# A nanobody against a DUF2093 domain-containing protein

The target was a DUF2093 domain-containing protein from Pseudomonadota.

Target sequence: MADIQGLAVLHYDTPHFDVVRPGQFVLCAVSGARIDLEDLKYWSAEFQEAYRGPEEATRSFLEHRGAGFR

Starting nanobody: EVQLVESGGGVVQPGGSLRLSCAASGFTYSRQTSYWYRQAAGIERELIASITGYGVTAYVDSVKGRFTISRDNSENTMYLQMNSLRAEDTGLYYCAKPKGPYYYDSDDDDPYIYWGQGTLVTVSS

Computed backbone of the complex, before any changes:
Amino acid sequence: MADIQGLAVLHYDTPHFDVVRPGQFVLCAVSGARIDLEDLKYWSAEFQEAYRGPEEATRSFLEHRGAGFR
Amino acid sequence: EVQLVESGGGVVQPGGSLRLSCAASGFTYSRQTSYWYRQAAGIERELIASITGYGVTAYVDSVKGRFTISRDNSENTMYLQMNSLRAEDTGLYYCAKPKGPYYYDSDDDDPYIYWGQGTLVTVSS
Repeated sequence: MADIQGLAVLHYDTPHFDVVRPGQFVLCAVSGARIDLEDLKYWSAEFQEAYRGPEEATRSFLEHRGAGFR
Repeated sequence: EVQLVESGGGVVQPGGSLRLSCAASGFTYSRQTSYWYRQAAGIERELIASITGYGVTAYVDSVKGRFTISRDNSENTMYLQMNSLRAEDTGLYYCAKPKGPYYYDSDDDDPYIYWGQGTLVTVSS
């Protein structure tokens, strides 16, 4: 149930991100969970998306490599 | 070389529906977060919907329940289905995607976002 009103848009690089649209949080690309910008630690510069934790980041990496049916 | 082309805009009555399309070249939607923005006269572009590579969607409250973002990876096209349109939805609608980590940009435009040209939606009685 994401509310875009407080949603930030970031540009992800390594090791930093830039703020494109100010906001309070982003959404985990995998789970949809809210991630406050203060807590954001995991993201993909290649796919320009954030993850709530290392498990989601690892899953995304593996599934992108192994998503052959798509 | 990245190009986004919106289509599907037009004039509709309140309560009507439209489906916008955003055909892409130079990248594929299946691996990228993408956005719809809109711009009413005299106002900054506002983000209204997003979809991630995993299909996680988000919407601004004013369109929630009425608009649906989607994509068709076989056609490399993103869509915005707009139902129950209101006069306040009138504006220029843009699709957008983030630029990659190295800011490879042939035009020196926005360093962060590739923008389409926009498609006009007019909702009037």

All structures and effects on binding were computed from models of the complex, and none was measured.

## CDR3 beside target His11

The first mutant, G100P in CDR3 (numbering is sequential along each chain), outperformed the starting design in silico and became the parent for the next swap. The backbone of binder Gly100 had hydrogen bonded to target His11, whereas the proline only grazed that residue, so the contacts did not explain the gain. Proline restricts the backbone far more than glycine does, and it may have steadied the loop.

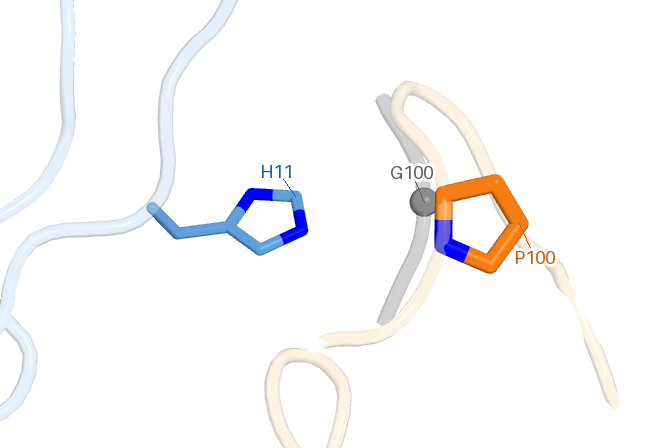
G100P beside target His11, with the old side chain in gray, the new one in orange and target residues in blue. Here and below, any dashes link polar atoms that lie close in one sampled model; the text counts only contacts that most of the models share.

## CDR2 along target Leu27 to Gly32

With V56W in CDR2, the modelled interaction got stronger, and the swap was kept. Valine had rested against target Gly32 alone. Tryptophan covered Ser31 as well and hydrogen bonded to the backbone of Val30, although binder Tyr54 lost touch with target Ser60. The indole probably suited this stretch of small residues by offering both a broad face and an NH for an exposed carbonyl.

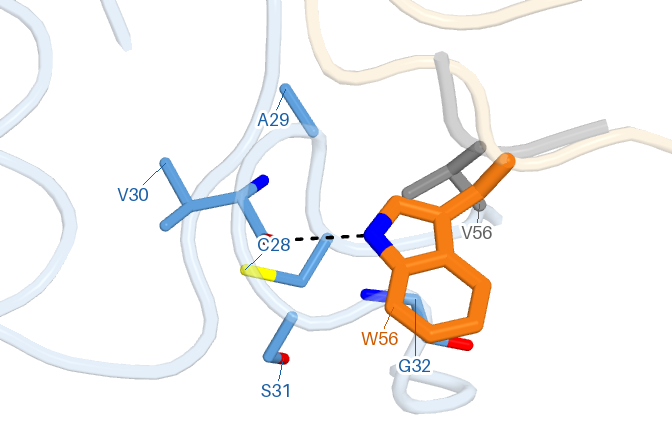
V56W with target Cys28, Ala29, Val30, Ser31 and Gly32.

T52L, in the same loop, was inferior to the parent by the score and was dropped. Binder Thr52 had lain against target Ala29 and hydrogen bonded to its backbone. Leucine still touched Ala29 and reached Leu27, but had no hydroxyl for the bond.

CDR1 changed too: binder Arg31 gained a salt bridge to target Glu49 and hydrogen bonds to Ser60 and His64, while binder Tyr29 let go of target Glu46 and Phe47. Either the missing hydroxyl or this rearrangement could have caused the decline.

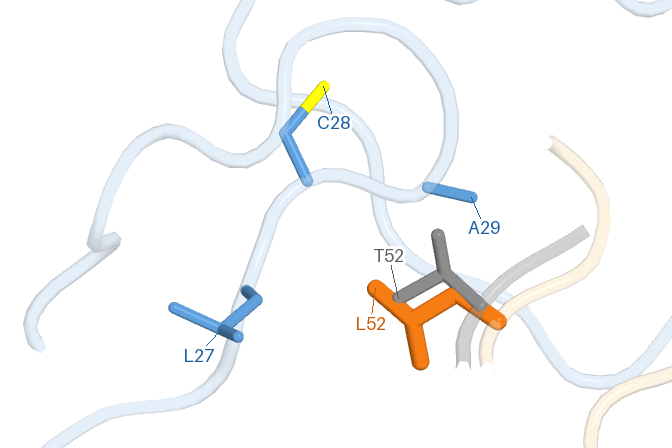
T52L with target Leu27, Cys28 and Ala29.

## Tyrosines across the CDRs

Y29F in CDR1 performed on a par with the parent in silico, and tyrosine stayed. Phenylalanine sat against target Glu46 and Phe47 just as tyrosine had, giving up only the hydrogen bond to Glu46. That bond apparently added little, as often happens when water can serve a carboxylate equally well.

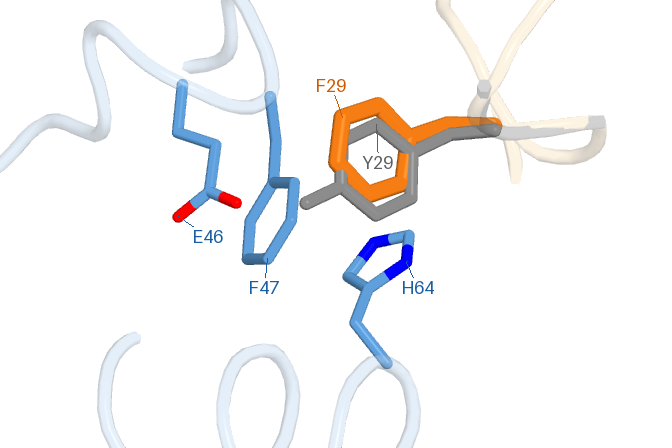
Y29F with target Glu46, Phe47 and His64.

The CDR3 swap Y102R left the modelled interaction essentially unchanged and was not adopted. Binder Tyr102 had leaned on target Asp13 and hydrogen bonded both to it and to the backbone of Thr14. Arginine found no lasting partner, despite the nearby acid. The tyrosine's contacts therefore seemed dispensable, however convincing they looked in the model.

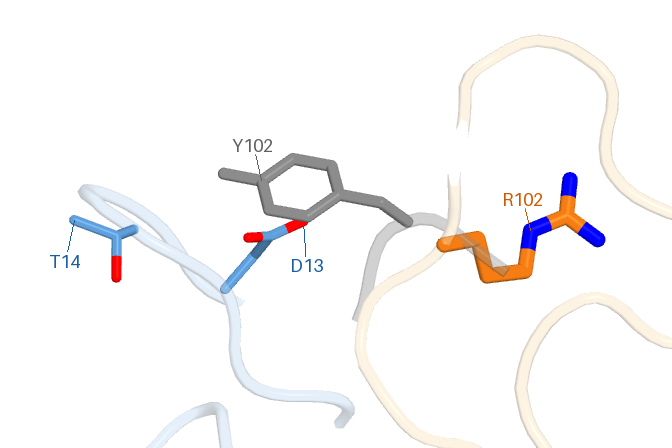
Y102R with target Asp13 and Thr14.

Y54V in CDR2 underperformed the parent in silico by a wide margin and was discarded. Binder Tyr54 had spanned target Ala29 and Val30 in a loop and Glu63 in a helix, with a hydrogen bond to the glutamate. Valine retained only the contact with Val30. It was probably too short to bridge these parts of the target, and it had no polar group for the acid.

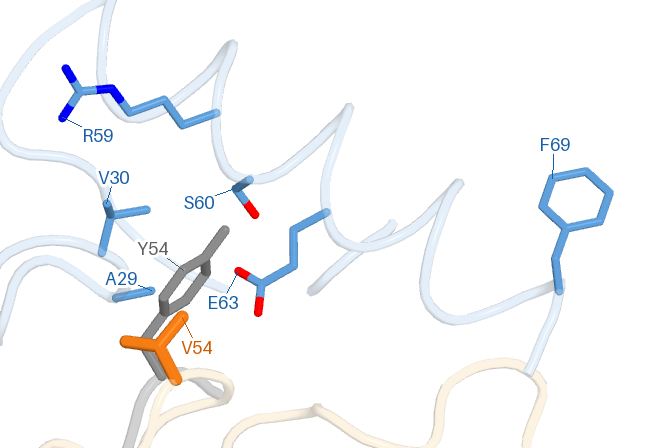
Y54V with target Ala29, Val30, Arg59, Ser60, Glu63 and Phe69.

The modelled interaction also got weaker with Y35V in CDR1, so the parent stood. Binder Tyr35 had pressed against Val9 on a target strand, while valine made no consistent contact. Binder Tyr112 also lost its hydrogen bond to target Asp18. Being hydrophobic was apparently not enough here without the length to reach the strand.

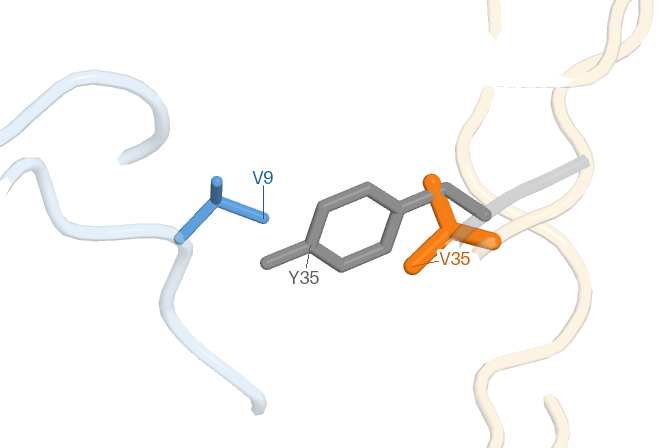
Y35V with target Val9.

## CDR3 and the target strands

P100G, which restored the original glycine, was inferior by the score, and proline was retained. In this parent's model the backbone of binder Pro100 did hydrogen bond to target His11, and glycine made only glancing contact. The bond had thus appeared with either residue, yet proline was favored in both directions of the swap. Loop stiffness was a more plausible explanation than that particular bond.

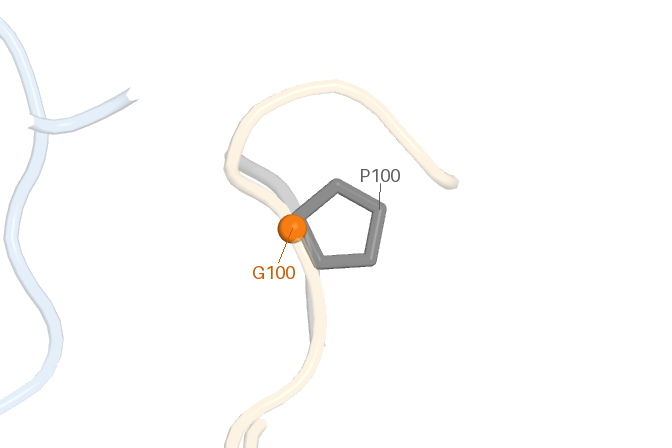
P100G in the binder's CDR3.

I113V, further along CDR3, was level with the parent by the score and was not carried forward. Binder Ile113 had rested on target Val20, which the shorter valine scarcely reached. This small hydrophobic contact seemed to contribute little.

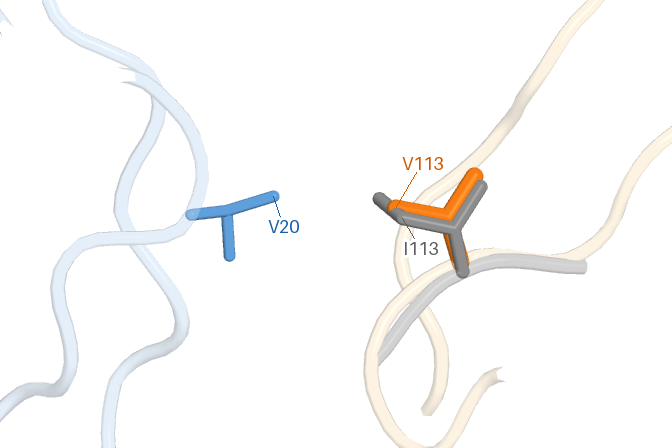
I113V with target Val20.

## CDR contacts with the target's helix and acidic residues

With R31D in CDR1, the modelled interaction got much weaker, and the mutant was rejected. Binder Arg31 had lain against target Phe69, whereas aspartate only brushed Phe47 and His64. Binder Tyr29 also lost its hydrogen bond to target Glu46 and its packing against Glu46 and Phe47. A new contact between binder framework Leu47 and target Leu7 did not compensate.

A short, negative side chain may have been unwelcome on a target surface bearing Glu46 and Glu49, and may have displaced the neighboring part of CDR1.

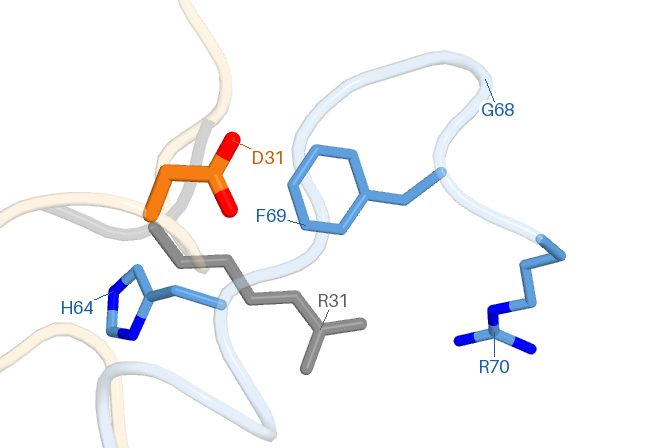
R31D with target His64, Gly68, Phe69 and Arg70.

Y112W in CDR3 roughly matched the parent in silico, so tyrosine remained. Both rings lay across target His11, Asp18 and Val20, but only tyrosine hydrogen bonded to Asp18. The site seemed to accept either aromatic residue, with no evident need for the bond and no net reward for a larger ring.

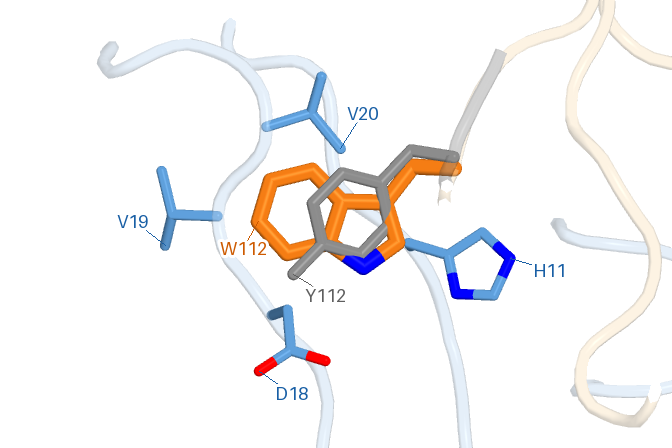
Y112W with target His11, Asp18, Val19 and Val20.

Back in CDR1, Y29M underperformed in silico and was set aside. Methionine kept neither tyrosine's packing against target Glu46 and Phe47 nor its hydrogen bond, although binder Tyr54 regained contact with target Ser60. Since phenylalanine had been tolerated, the likely requirement was a flat, rigid ring, which a flexible hydrophobic chain could not imitate.

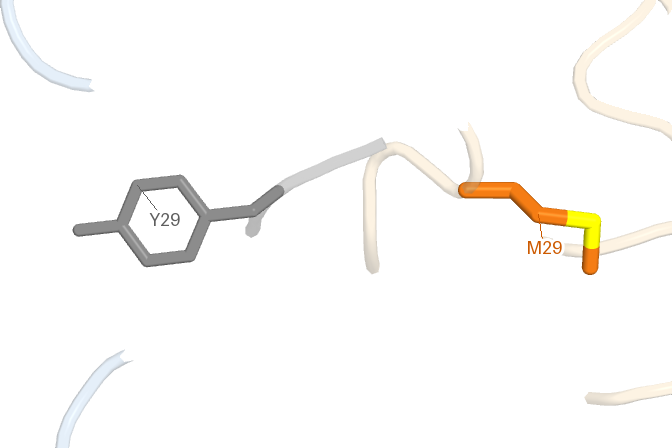
Y29M, with the parent binder laid onto the mutant's pose.

R31F made no appreciable difference to the modelled interaction, and arginine was kept. The arginine's packing against target Phe69 gave way to a hydrogen bond between the new residue's backbone and target His64. A positive charge was therefore probably unnecessary at binder position 31. The earlier trouble with aspartate more likely came from its negative charge or small size.

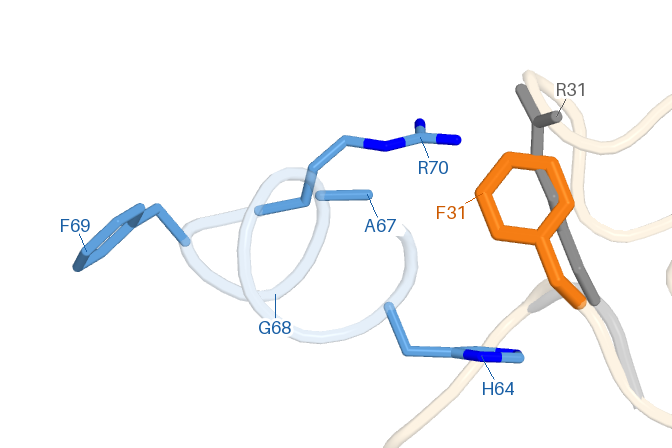
R31F with target His64, Ala67, Gly68, Phe69 and Arg70.

By the score, Y54L in CDR2 was inferior to the parent, and it was dropped. Leucine touched target Val30 and Glu63 but lost tyrosine's contact with Ala29 and its hydrogen bond to Glu63. Binder Trp56 picked up some packing against target Val30. The penalty was smaller than with valine, suggesting that reach toward the helix mattered, although these mutants did not separate the value of tyrosine's ring from that of its hydroxyl.

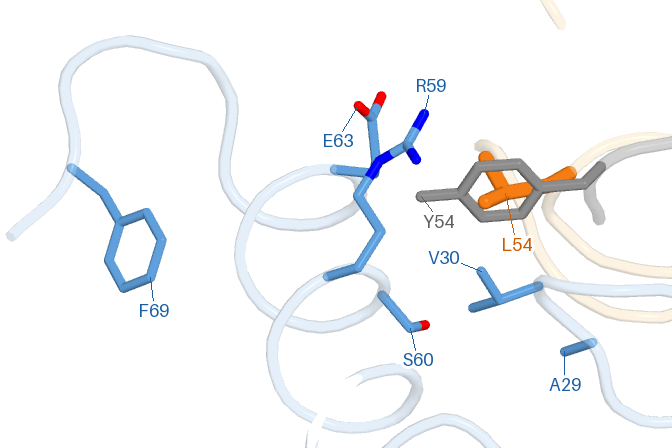
Y54L with target Ala29, Val30, Arg59, Ser60, Glu63 and Phe69.

## Around the target loop from Glu46 to Glu49

G53S in CDR2 was superior by the score and became the new parent. Binder Gly53 had made no persistent contact, while serine hydrogen bonded to target Glu49. Next door, binder Tyr54 settled against target Ser60 again. The small hydroxyl apparently gave the carboxylate a partner without crowding the neighboring residues.

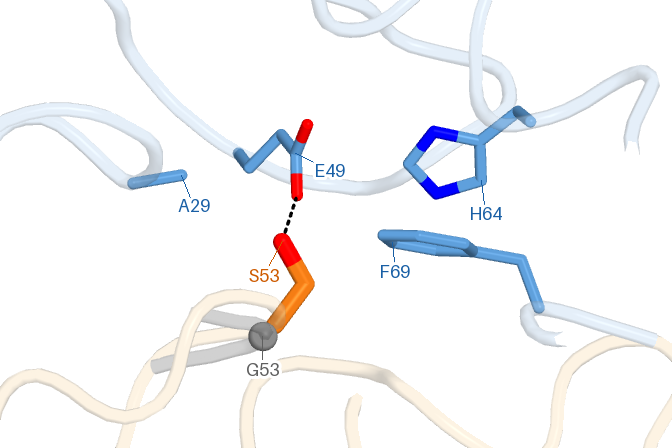
G53S with target Ala29, Glu49, His64 and Phe69.

On that background, Y29V in CDR1 made the modelled interaction weaker and was not kept. Binder Tyr29 had by then been touching target His64 and Arg70 as well as Glu46 and Phe47, still with its hydrogen bond to Glu46. Valine held none of these contacts, and new packing and hydrogen bonds between binder Arg31 and target His64 did not make up the loss. Like the methionine result, this pointed to a need for an aromatic ring.

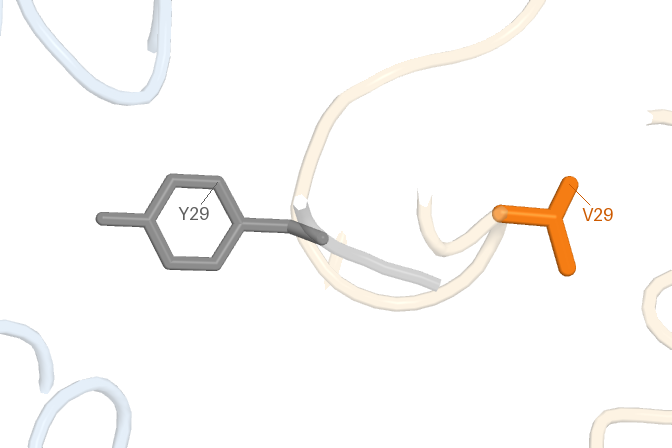
Y29V, with the parent binder superimposed on the mutant's pose.

P98I in CDR3 outperformed the parent in silico and was adopted. Binder Pro98 had touched only target Gln48. Isoleucine kept that contact and extended to Val9 and His11 on the target strand, plausibly burying more nonpolar surface.

The effects spread beyond the site. The backbone of binder Arg31 hydrogen bonded to target His64, binder Thr57 formed a main-chain hydrogen bond with target Ala2, and binder Ala58 came against that same alanine. Meanwhile, binder Tyr102 lost its packing on target Asp13 and its bond to Thr14, and binder Tyr112 lost its bond to target Asp18. Earlier mutants had suggested that those contacts were expendable.

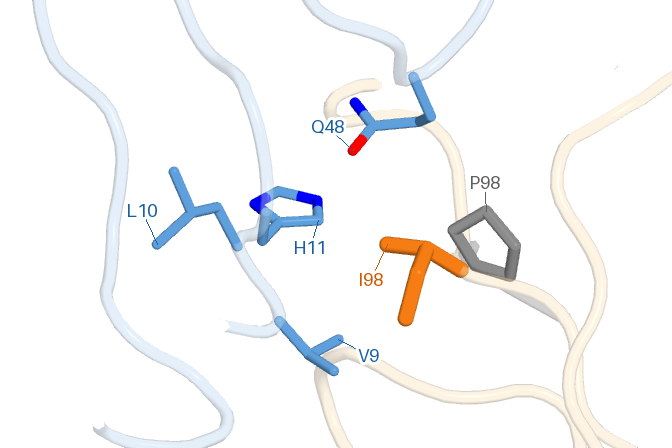
P98I with target Val9, Leu10, His11 and Gln48.

## The interface as a whole

The best design combined G53S, V56W, P98I and G100P. It far outperformed the starting nanobody in silico, and its interface was predicted with confidence.

Final nanobody: EVQLVESGGGVVQPGGSLRLSCAASGFTYSRQTSYWYRQAAGIERELIASITSYGWTAYVDSVKGRFTISRDNSENTMYLQMNSLRAEDTGLYYCAKIKPPYYYDSDDDDPYIYWGQGTLVTVSS

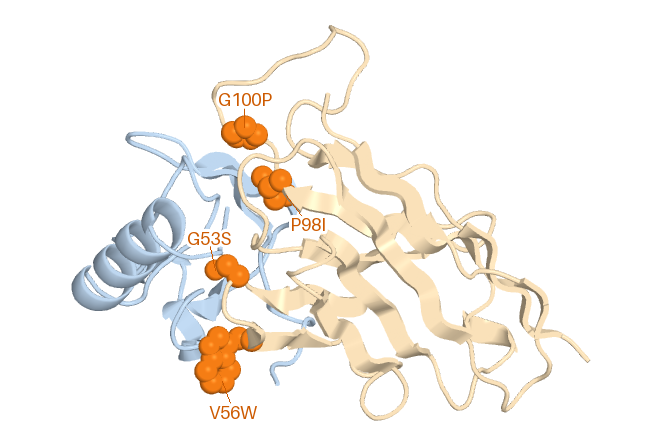
The whole final complex, with the target in pale blue, the binder in pale orange and the side chains that differ from the start as orange spheres.

The predictions favored a binder that met this target with well-placed aromatic rings. In CDR1, that meant tyrosine or phenylalanine at position 29 against target Glu46 and Phe47, and tyrosine at 35 reaching target Val9. In CDR2, it meant tyrosine at 54 bridging target Ala29 and Val30 to Glu63, and tryptophan at 56 over target Ser31 and Gly32.

Small hydroxyl-bearing residues were preferred at binder positions 52 and 53, with threonine bonding to the target backbone at Ala29 and serine to Glu49. In CDR3, the models favored isoleucine at 98 against the target strand and proline at 100. Binder positions 102, 112 and 113 each tolerated the one alternative tried, and position 31 accepted either arginine or phenylalanine.

The swaps to avoid, according to the predictions, were aliphatic replacements for the binder's rings at 29, 35 and 54, leucine at 52, glycine at 100 and aspartate at 31. Valine at 54 and aspartate at 31 carried the largest computed penalties.